# Mutating an antibody Fv against a T9SS C-terminal target domain-containing protein

Target, a T9SS C-terminal target domain-containing protein from Ignavibacteria: MDFDGSFKFSEAVEIEINVPIKFSLKQNYPNPFNPSTTIKFSIPIAEFVALKIYDVLGSEVATLVNEEKPAGFYEVKFDASNLVSGFYFYRLQTGSFVETKKMMLVK

Starting Fv: VH: EVQLQQSGAELVKPGASVKLSCTASGFTITDYFIHWVKQRPEQGLEWIGRIFPGRGYIRYDPKFQGKATITADTSSNSAYLQVSSLTSEDTAVYYCARTPLDRPGSDYWGQGTSVTVSS VL: DIQMTQTTSSLSASLGDRVTISCRASQDIDDDLNWYQQKPDGTVKLLIYYTNKLQSGVPSRFSGSGSGTDYSLTISNLEQEDVATYFCQQGWLLPVTFGGGTKLEIK

This is the structural model for those sequences.
Amino acid sequence: MDFDGSFKFSEAVEIEINVPIKFSLKQNYPNPFNPSTTIKFSIPIAEFVALKIYDVLGSEVATLVNEEKPAGFYEVKFDASNLVSGFYFYRLQTGSFVETKKMMLVK
Amino acid sequence: EVQLQQSGAELVKPGASVKLSCTASGFTITDYFIHWVKQRPEQGLEWIGRIFPGRGYIRYDPKFQGKATITADTSSNSAYLQVSSLTSEDTAVYYCARTPLDRPGSDYWGQGTSVTVSS
Amino acid sequence: DIQMTQTTSSLSASLGDRVTISCRASQDIDDDLNWYQQKPDGTVKLLIYYTNKLQSGVPSRFSGSGSGTDYSLTISNLEQEDVATYFCQQGWLLPVTFGGGTKLEIK
């Protein structure tokens, strides 16, 4: 859902003005899921963003986001085709915010 | 105890500028958004803008771009609002307020500063 | 910009009454609706955040409800100290916007 930068590069580029007021990390949907789910989050200021998936032992099993993000609303699809059924955790971490939520994979 | 202490009332002439202060105690302003809100006599609340002093990010309502300047001084734990080219439309009470980064709602407000613009 | 509408500008009620103040957003705001009380002396306090979460120190006779675009603040068992103007505010997108306020008087 990002703005397409197909315009000629210049000050004439239209800028998306949908700036969130707060950080948020939403519960994944669907939950439980098989094998794909969507994680939504919002960033009110530009920061480096890490969105990572962990198993119940605390081991990282995936990285979905690991880059600088401008302020905005984001959706990220997670495909767990190669993982076993069970609980997983997803953690959104920036310089100013951290939150962890739980999701359930049922194959 | 969380407080936002604002500077005293101002009586100013048209065309001048005024700079209002908002000093925090009980928390560090680098952890919060600090907002400025205008209330004209017998009018509602109007958002001017906010600053995140921790990273120096500032956003204004477009209506106040070029009219208002928001700054902060982390060493004095204070935020400031400067309003330039004053007219009678700038006569108002100005509030500062803090908002957590991950929760909506300004949970603490300053007491307000009255600015009167008269010739 | 998201417009916030409080159609009732003033309201008169008796001690012990239950009153409801309405607020409507021009678009869905994801339950991100806050209520403030402004006393006659100008003092502003947060009452309710995120539609129905009671701010610490606020009496339980205050409650909030709503979803989508329609929200309300309910004050049960009115007391003299409740004389104030009540503002709603959306916390979803910049710019921050407020309702026009509802002035409550006890008679």

The site is mostly loop. It centres on target Asn18 to Phe23, with Lys26 nearby, and extends to Pro44, Ile45 and Ala46 and the strand residues Glu47, Phe73 and Phe97. The binder's CDR-L3 and CDR-H3 form backbone hydrogen bonds with the central stretch, while CDR-H1 and CDR-H2 cover the patch around target Ile45.

Numbering is sequential along each chain and follows no antibody scheme. Binder residues are marked VH or VL, and the template is the best design so far. Every structure and binding outcome here is computed, not measured.

## 1. VL W92A/L93Y

Modeling suggests that with VL W92A/L93Y the binder loses much of its affinity. In CDR-L3, VL Trp92 rests against target Phe73 and makes a backbone hydrogen bond with target Ile21. Alanine only grazes that surface, and the bond is lost. VL Tyr93 keeps the leucine's contacts with target Asn18 and Phe73.

Losing the large ring is the likelier cause, though the mutations are not tested separately. The starting design remains the template.

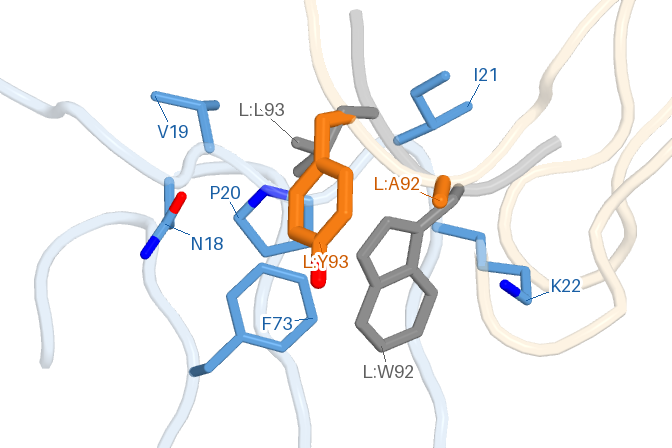
VL W92A/L93Y near target Asn18, Ile21 and Phe73, with old side chains in gray, new ones in orange and target residues in blue. Dashes in these pictures mark polar contacts in a single prediction; the text counts only contacts that most of the models share.

## 2. VL D32N/W92Y

The VL D32N/W92Y variant is predicted to bind more tightly than the template. VL Tyr92 preserves both the packing against target Phe73 and the backbone bond with target Ile21. In CDR-L1, VL Asn32 gives up the aspartate's salt bridge to target Lys22 and only brushes the lysine.

A smaller aromatic ring seems sufficient at VL 92, but the contacts do not explain the gain, and neither mutation can take sole credit. Both enter the template.

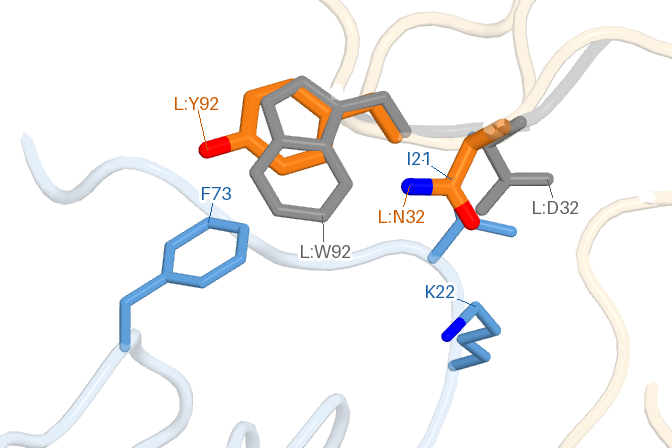
VL D32N/W92Y with target Ile21, Lys22 and Phe73.

## 3. VL L93A

VL L93A does essentially nothing to predicted binding. VL Leu93 lies against target Asn18 and Phe73, whereas alanine makes only glancing contact with target Val19 to Ile21. The leucine's packing therefore appears to contribute little. The template keeps VL Leu93.

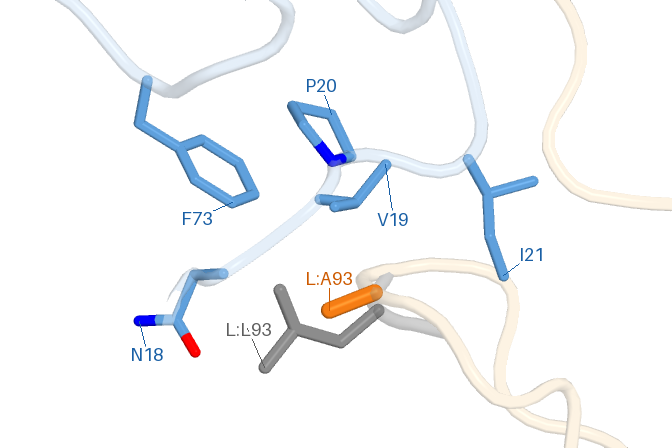
VL L93A with target Asn18 to Ile21 and Phe73.

## 4. VH T99Q

In terms of modeled binding, VH T99Q makes the binder superior to the template. VH Thr99, in CDR-H3, has no stable contact with the target. Glutamine hydrogen-bonds to the backbone of target Ile21, and VH Arg50 gains a bond to the backbone of target Pro20.

The longer amide side chain presumably reaches exposed loop backbone that threonine cannot. VH Gln99 is carried forward.

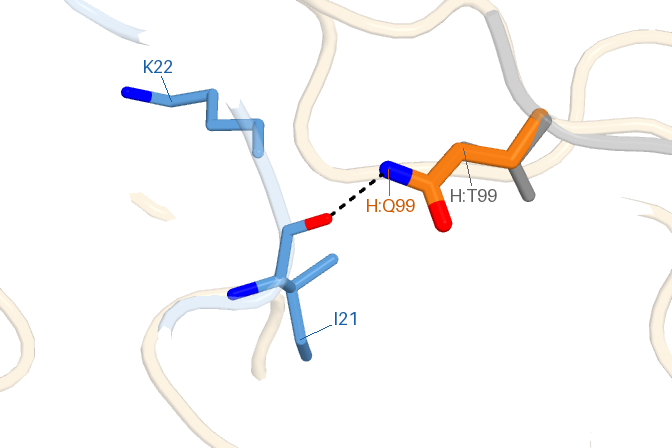
VH T99Q with target Ile21 and Lys22.

## 5. VL D30N

The VL D30N variant is one to drop, with far worse predicted binding. VL Asp30, in CDR-L1, forms a salt bridge with target Lys26, and asparagine has a similar shape without the charge.

The charge pair may be an important anchor. However, the variant cannot be placed reliably on the target, so its contacts are unknown and this explanation is tentative.

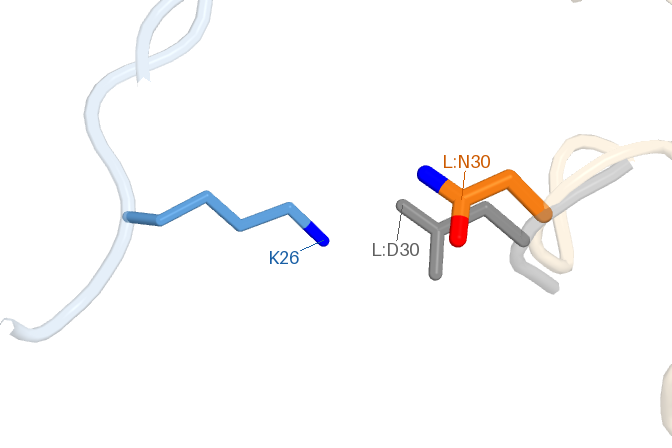
VL D30N near target Lys26, with the variant laid onto the earlier design's pose.

## 6. VH Y57L/VL G91V

Modeling suggests a large loss of affinity with VH Y57L/VL G91V. In CDR-H2, VH Tyr57 covers target Ile45 and Ala46 and hydrogen-bonds to the Ala46 backbone, while leucine meets target Glu14 and Ile45. VL Val91 presses on target Ile21, which the CDR-L3 glycine scarcely reaches.

The binder shifts. VH Gly56 and Ile58 gain backbone bonds with target Ala12, and VH Arg55 trades packing against target Glu47 for a bond to the Ala46 backbone. VH Arg50 loses its bond to target Pro20, and VH Phe52 leaves target Ser96. Valine may crowd the central loop, but either mutation could be responsible. Neither is kept.

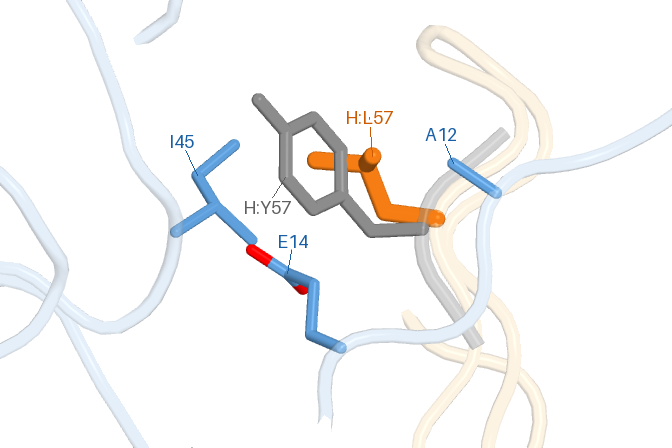
VH Y57L with target Ala12, Glu14 and Ile45, the old binder laid onto the new pose.

## 7. VH P104R

The VH P104R variant is expected to bind far less tightly than the template. VH Pro104 sits against target Lys22, whereas arginine finds no lasting partner. VH Arg103 and VL Asn32 engage that lysine instead, but VH Arg50 loses its bond to target Pro20, and VH Phe52 and Arg55 lose their packing against target Ser96 and Glu47, respectively.

Proline may hold CDR-H3 in shape, and an added positive charge near a lysine may also be unfavorable. The proline stays.

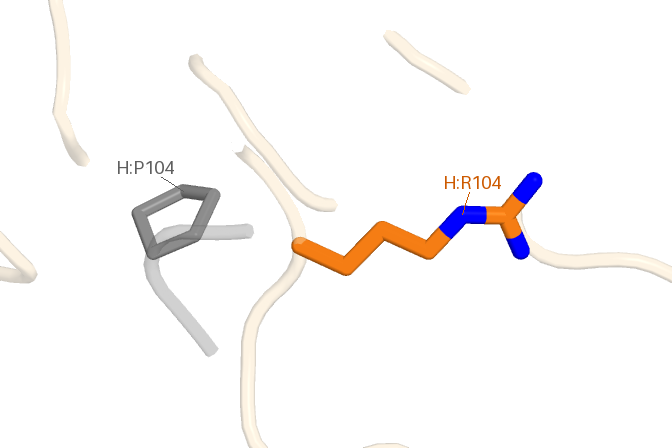
VH P104R with the old binder laid onto the new pose and no target residue close enough to draw.

## 8. VH F33W/D102W

VH F33W/D102W sharply reduces predicted binding. Each tryptophan keeps its predecessor's partners: target Pro44 and Ile45 for VH 33 in CDR-H1, and target Phe97 for VH 102 in CDR-H3. The bond from VH Arg50 to target Pro20 disappears.

These modest changes hardly explain so large a loss. Extra bulk or the missing charge could matter, and the template takes neither mutation.

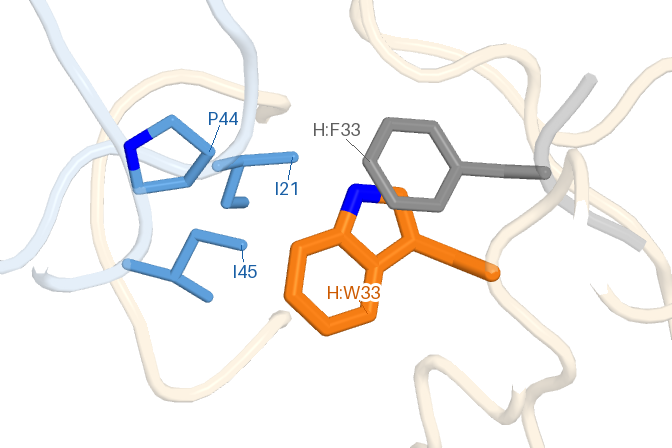
VH F33W with target Ile21, Pro44 and Ile45.

## 9. VL N32D/L93H

In terms of computed binding, VL N32D/L93H leaves the binder on par with the template. VL Asp32 restores the salt bridge to target Lys22, and VL His93 contacts target Asn18 and Phe73 as leucine does. VH Arg55 loses its packing against target Glu47.

The restored bridge seems to add little, unless the histidine offsets it. The template is unchanged.

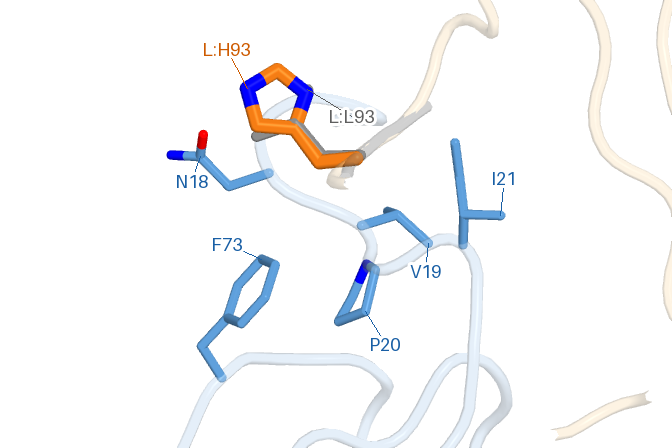
VL L93H with target Asn18 to Ile21 and Phe73.

## 10. VH Y57T

The VH Y57T variant brings no predicted gain or loss. Threonine only skims target Ile45, giving up the tyrosine's packing and its bond to the target Ala46 backbone. The bond from VH Arg50 to target Pro20 also goes.

These contacts appear dispensable, which points suspicion toward VL G91V in variant 6, although leucine at VH 57 could carry its own penalty. VH Tyr57 stays.

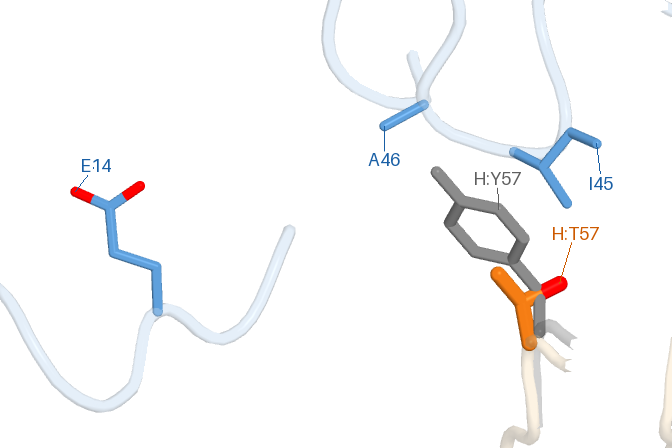
VH Y57T with target Glu14, Ile45 and Ala46.

## 11. VL L93M

Modeling suggests that with VL L93M the binder retains its affinity. Methionine, also nonpolar but more flexible, takes over the leucine's contacts with target Asn18 and Phe73. This fits a tolerant position, as the alanine result implies. The mutation is not adopted.

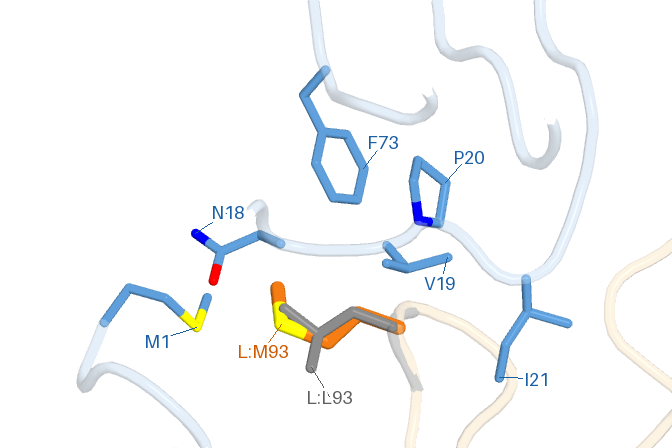
VL L93M with target Met1, Asn18 to Ile21 and Phe73.

## 12. VH R55Q

The VH R55Q variant is predicted to bind about as tightly as the template. In CDR-H2, the arginine's salt bridge with target Glu47 becomes a hydrogen bond from glutamine, and the packing persists. VH Tyr57 switches its hydrogen bond from the target Ala46 backbone to target Glu16.

A neutral donor seems to serve this glutamate about as well as a charged one. The template retains VH Arg55.

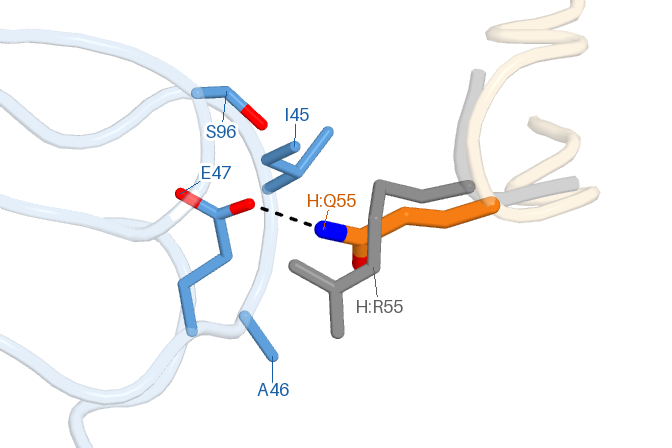
VH R55Q with target Ile45, Ala46, Glu47 and Ser96.

## 13. VH D102V

VH D102V reduces modeled binding relative to the template. Valine lies against target Phe97, as aspartate does. Elsewhere, VH Arg50 loses its bond to target Pro20, and VH Phe52 and Arg55 no longer pack against target Ser96 and Glu47.

A nonpolar residue might seem a better neighbor for phenylalanine, yet both variants that put one here fare worse. Aspartate may support the loop's shape or charge balance, and it stays.

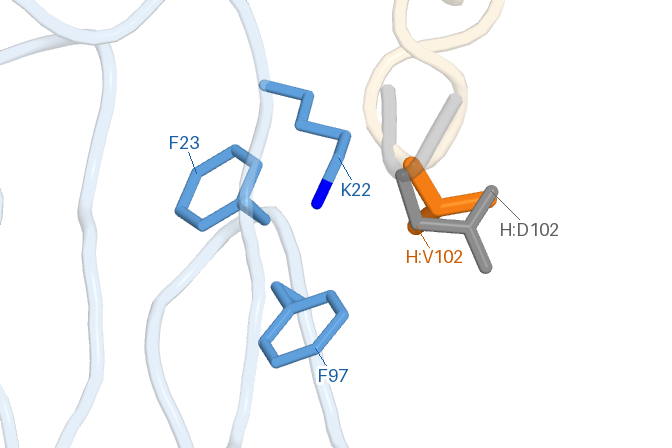
VH D102V with target Lys22, Phe23 and Phe97.

## 14. VH R59V

For predicted binding, VH R59V puts the binder level with the template. VH Arg59, in CDR-H2, forms a salt bridge with target Glu16 and bonds to its backbone. Valine makes only faint contact with target Ile15 to Ile17.

The binder repositions, bringing VH Pro62 against target Ile17 and VL Leu93 against target Val19. VL Leu94 gains a backbone bond with target Asn18, while VH Arg50 loses its bond to target Pro20. The new contacts may offset the losses. The template stands.

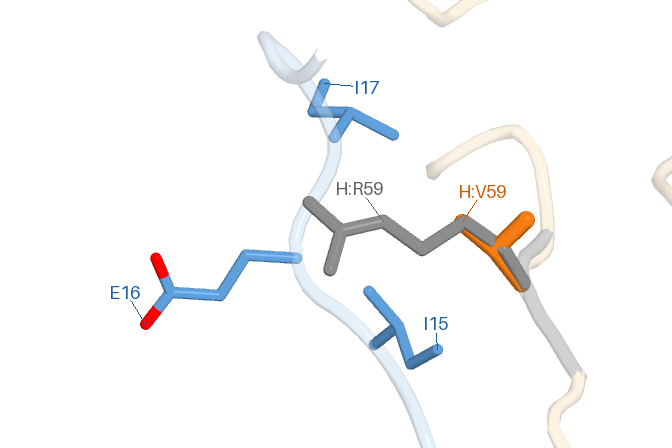
VH R59V with target Ile15, Glu16 and Ile17, the old binder laid onto the new pose.

## 15. VH R59H

The VH R59H variant shows no gain and no loss in computed binding. Histidine replaces the salt bridge to target Glu16 with a hydrogen bond and packing, and VH Arg55 gains contact with target Ile45. As with valine, the arginine's charge appears unnecessary. The mutation is not carried forward.

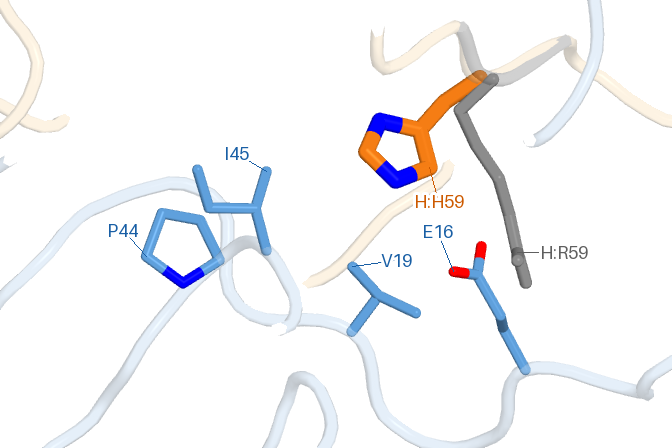
VH R59H with target Glu16, Val19, Pro44 and Ile45, the old binder laid onto the new pose.

## Final design

The best design is variant 4, which carries VH T99Q and VL D32N/W92Y. It is predicted to bind far better than the starting Fv, and its interface is modeled with confidence.

Final Fv: VH: EVQLQQSGAELVKPGASVKLSCTASGFTITDYFIHWVKQRPEQGLEWIGRIFPGRGYIRYDPKFQGKATITADTSSNSAYLQVSSLTSEDTAVYYCARQPLDRPGSDYWGQGTSVTVSS VL: DIQMTQTTSSLSASLGDRVTISCRASQDIDDNLNWYQQKPDGTVKLLIYYTNKLQSGVPSRFSGSGSGTDYSLTISNLEQEDVATYFCQQGYLLPVTFGGGTKLEIK

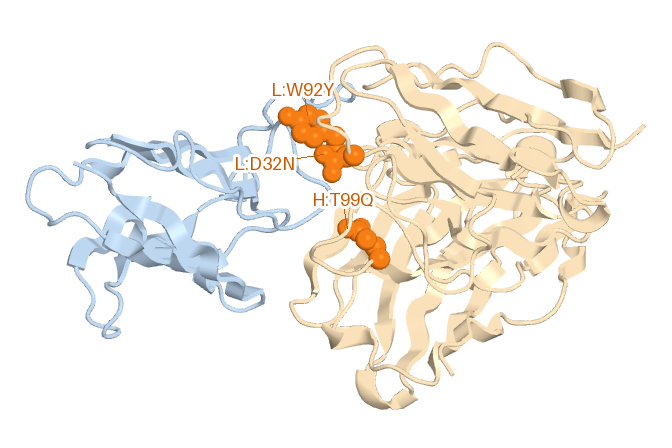
The final complex, with the target in pale blue, the binder in pale orange and the side chains that differ from the start as orange spheres.

## What this target wants from a binder

The predictions favor a binder that hydrogen-bonds along the backbone of target Val19 to Phe23. VL Tyr92, VL Leu94 and VH Leu101 do so through their own backbones, and VH Arg50 and Gln99 through long polar side chains. Glutamine at VH 99 is the only gain traced to a single mutation.

Around this core, the models favor an aromatic ring at VL 92 against target Phe73, proline at VH 104 against target Lys22 and aspartate at VH 102 beside target Phe97. They also favor a negative charge at VL 30, probably to pair with target Lys26. VL 93 and VH 55, 57 and 59 tolerate substitution without a predicted gain, so a visible contact, even a salt bridge, need not be essential.

The predictions argue against neutralizing VL Asp30, putting arginine at VH 104 or making VH 102 hydrophobic. Alanine at VL 92 and added bulk at VL 91 or VH 33 also look unfavorable, though that evidence comes only from paired mutations.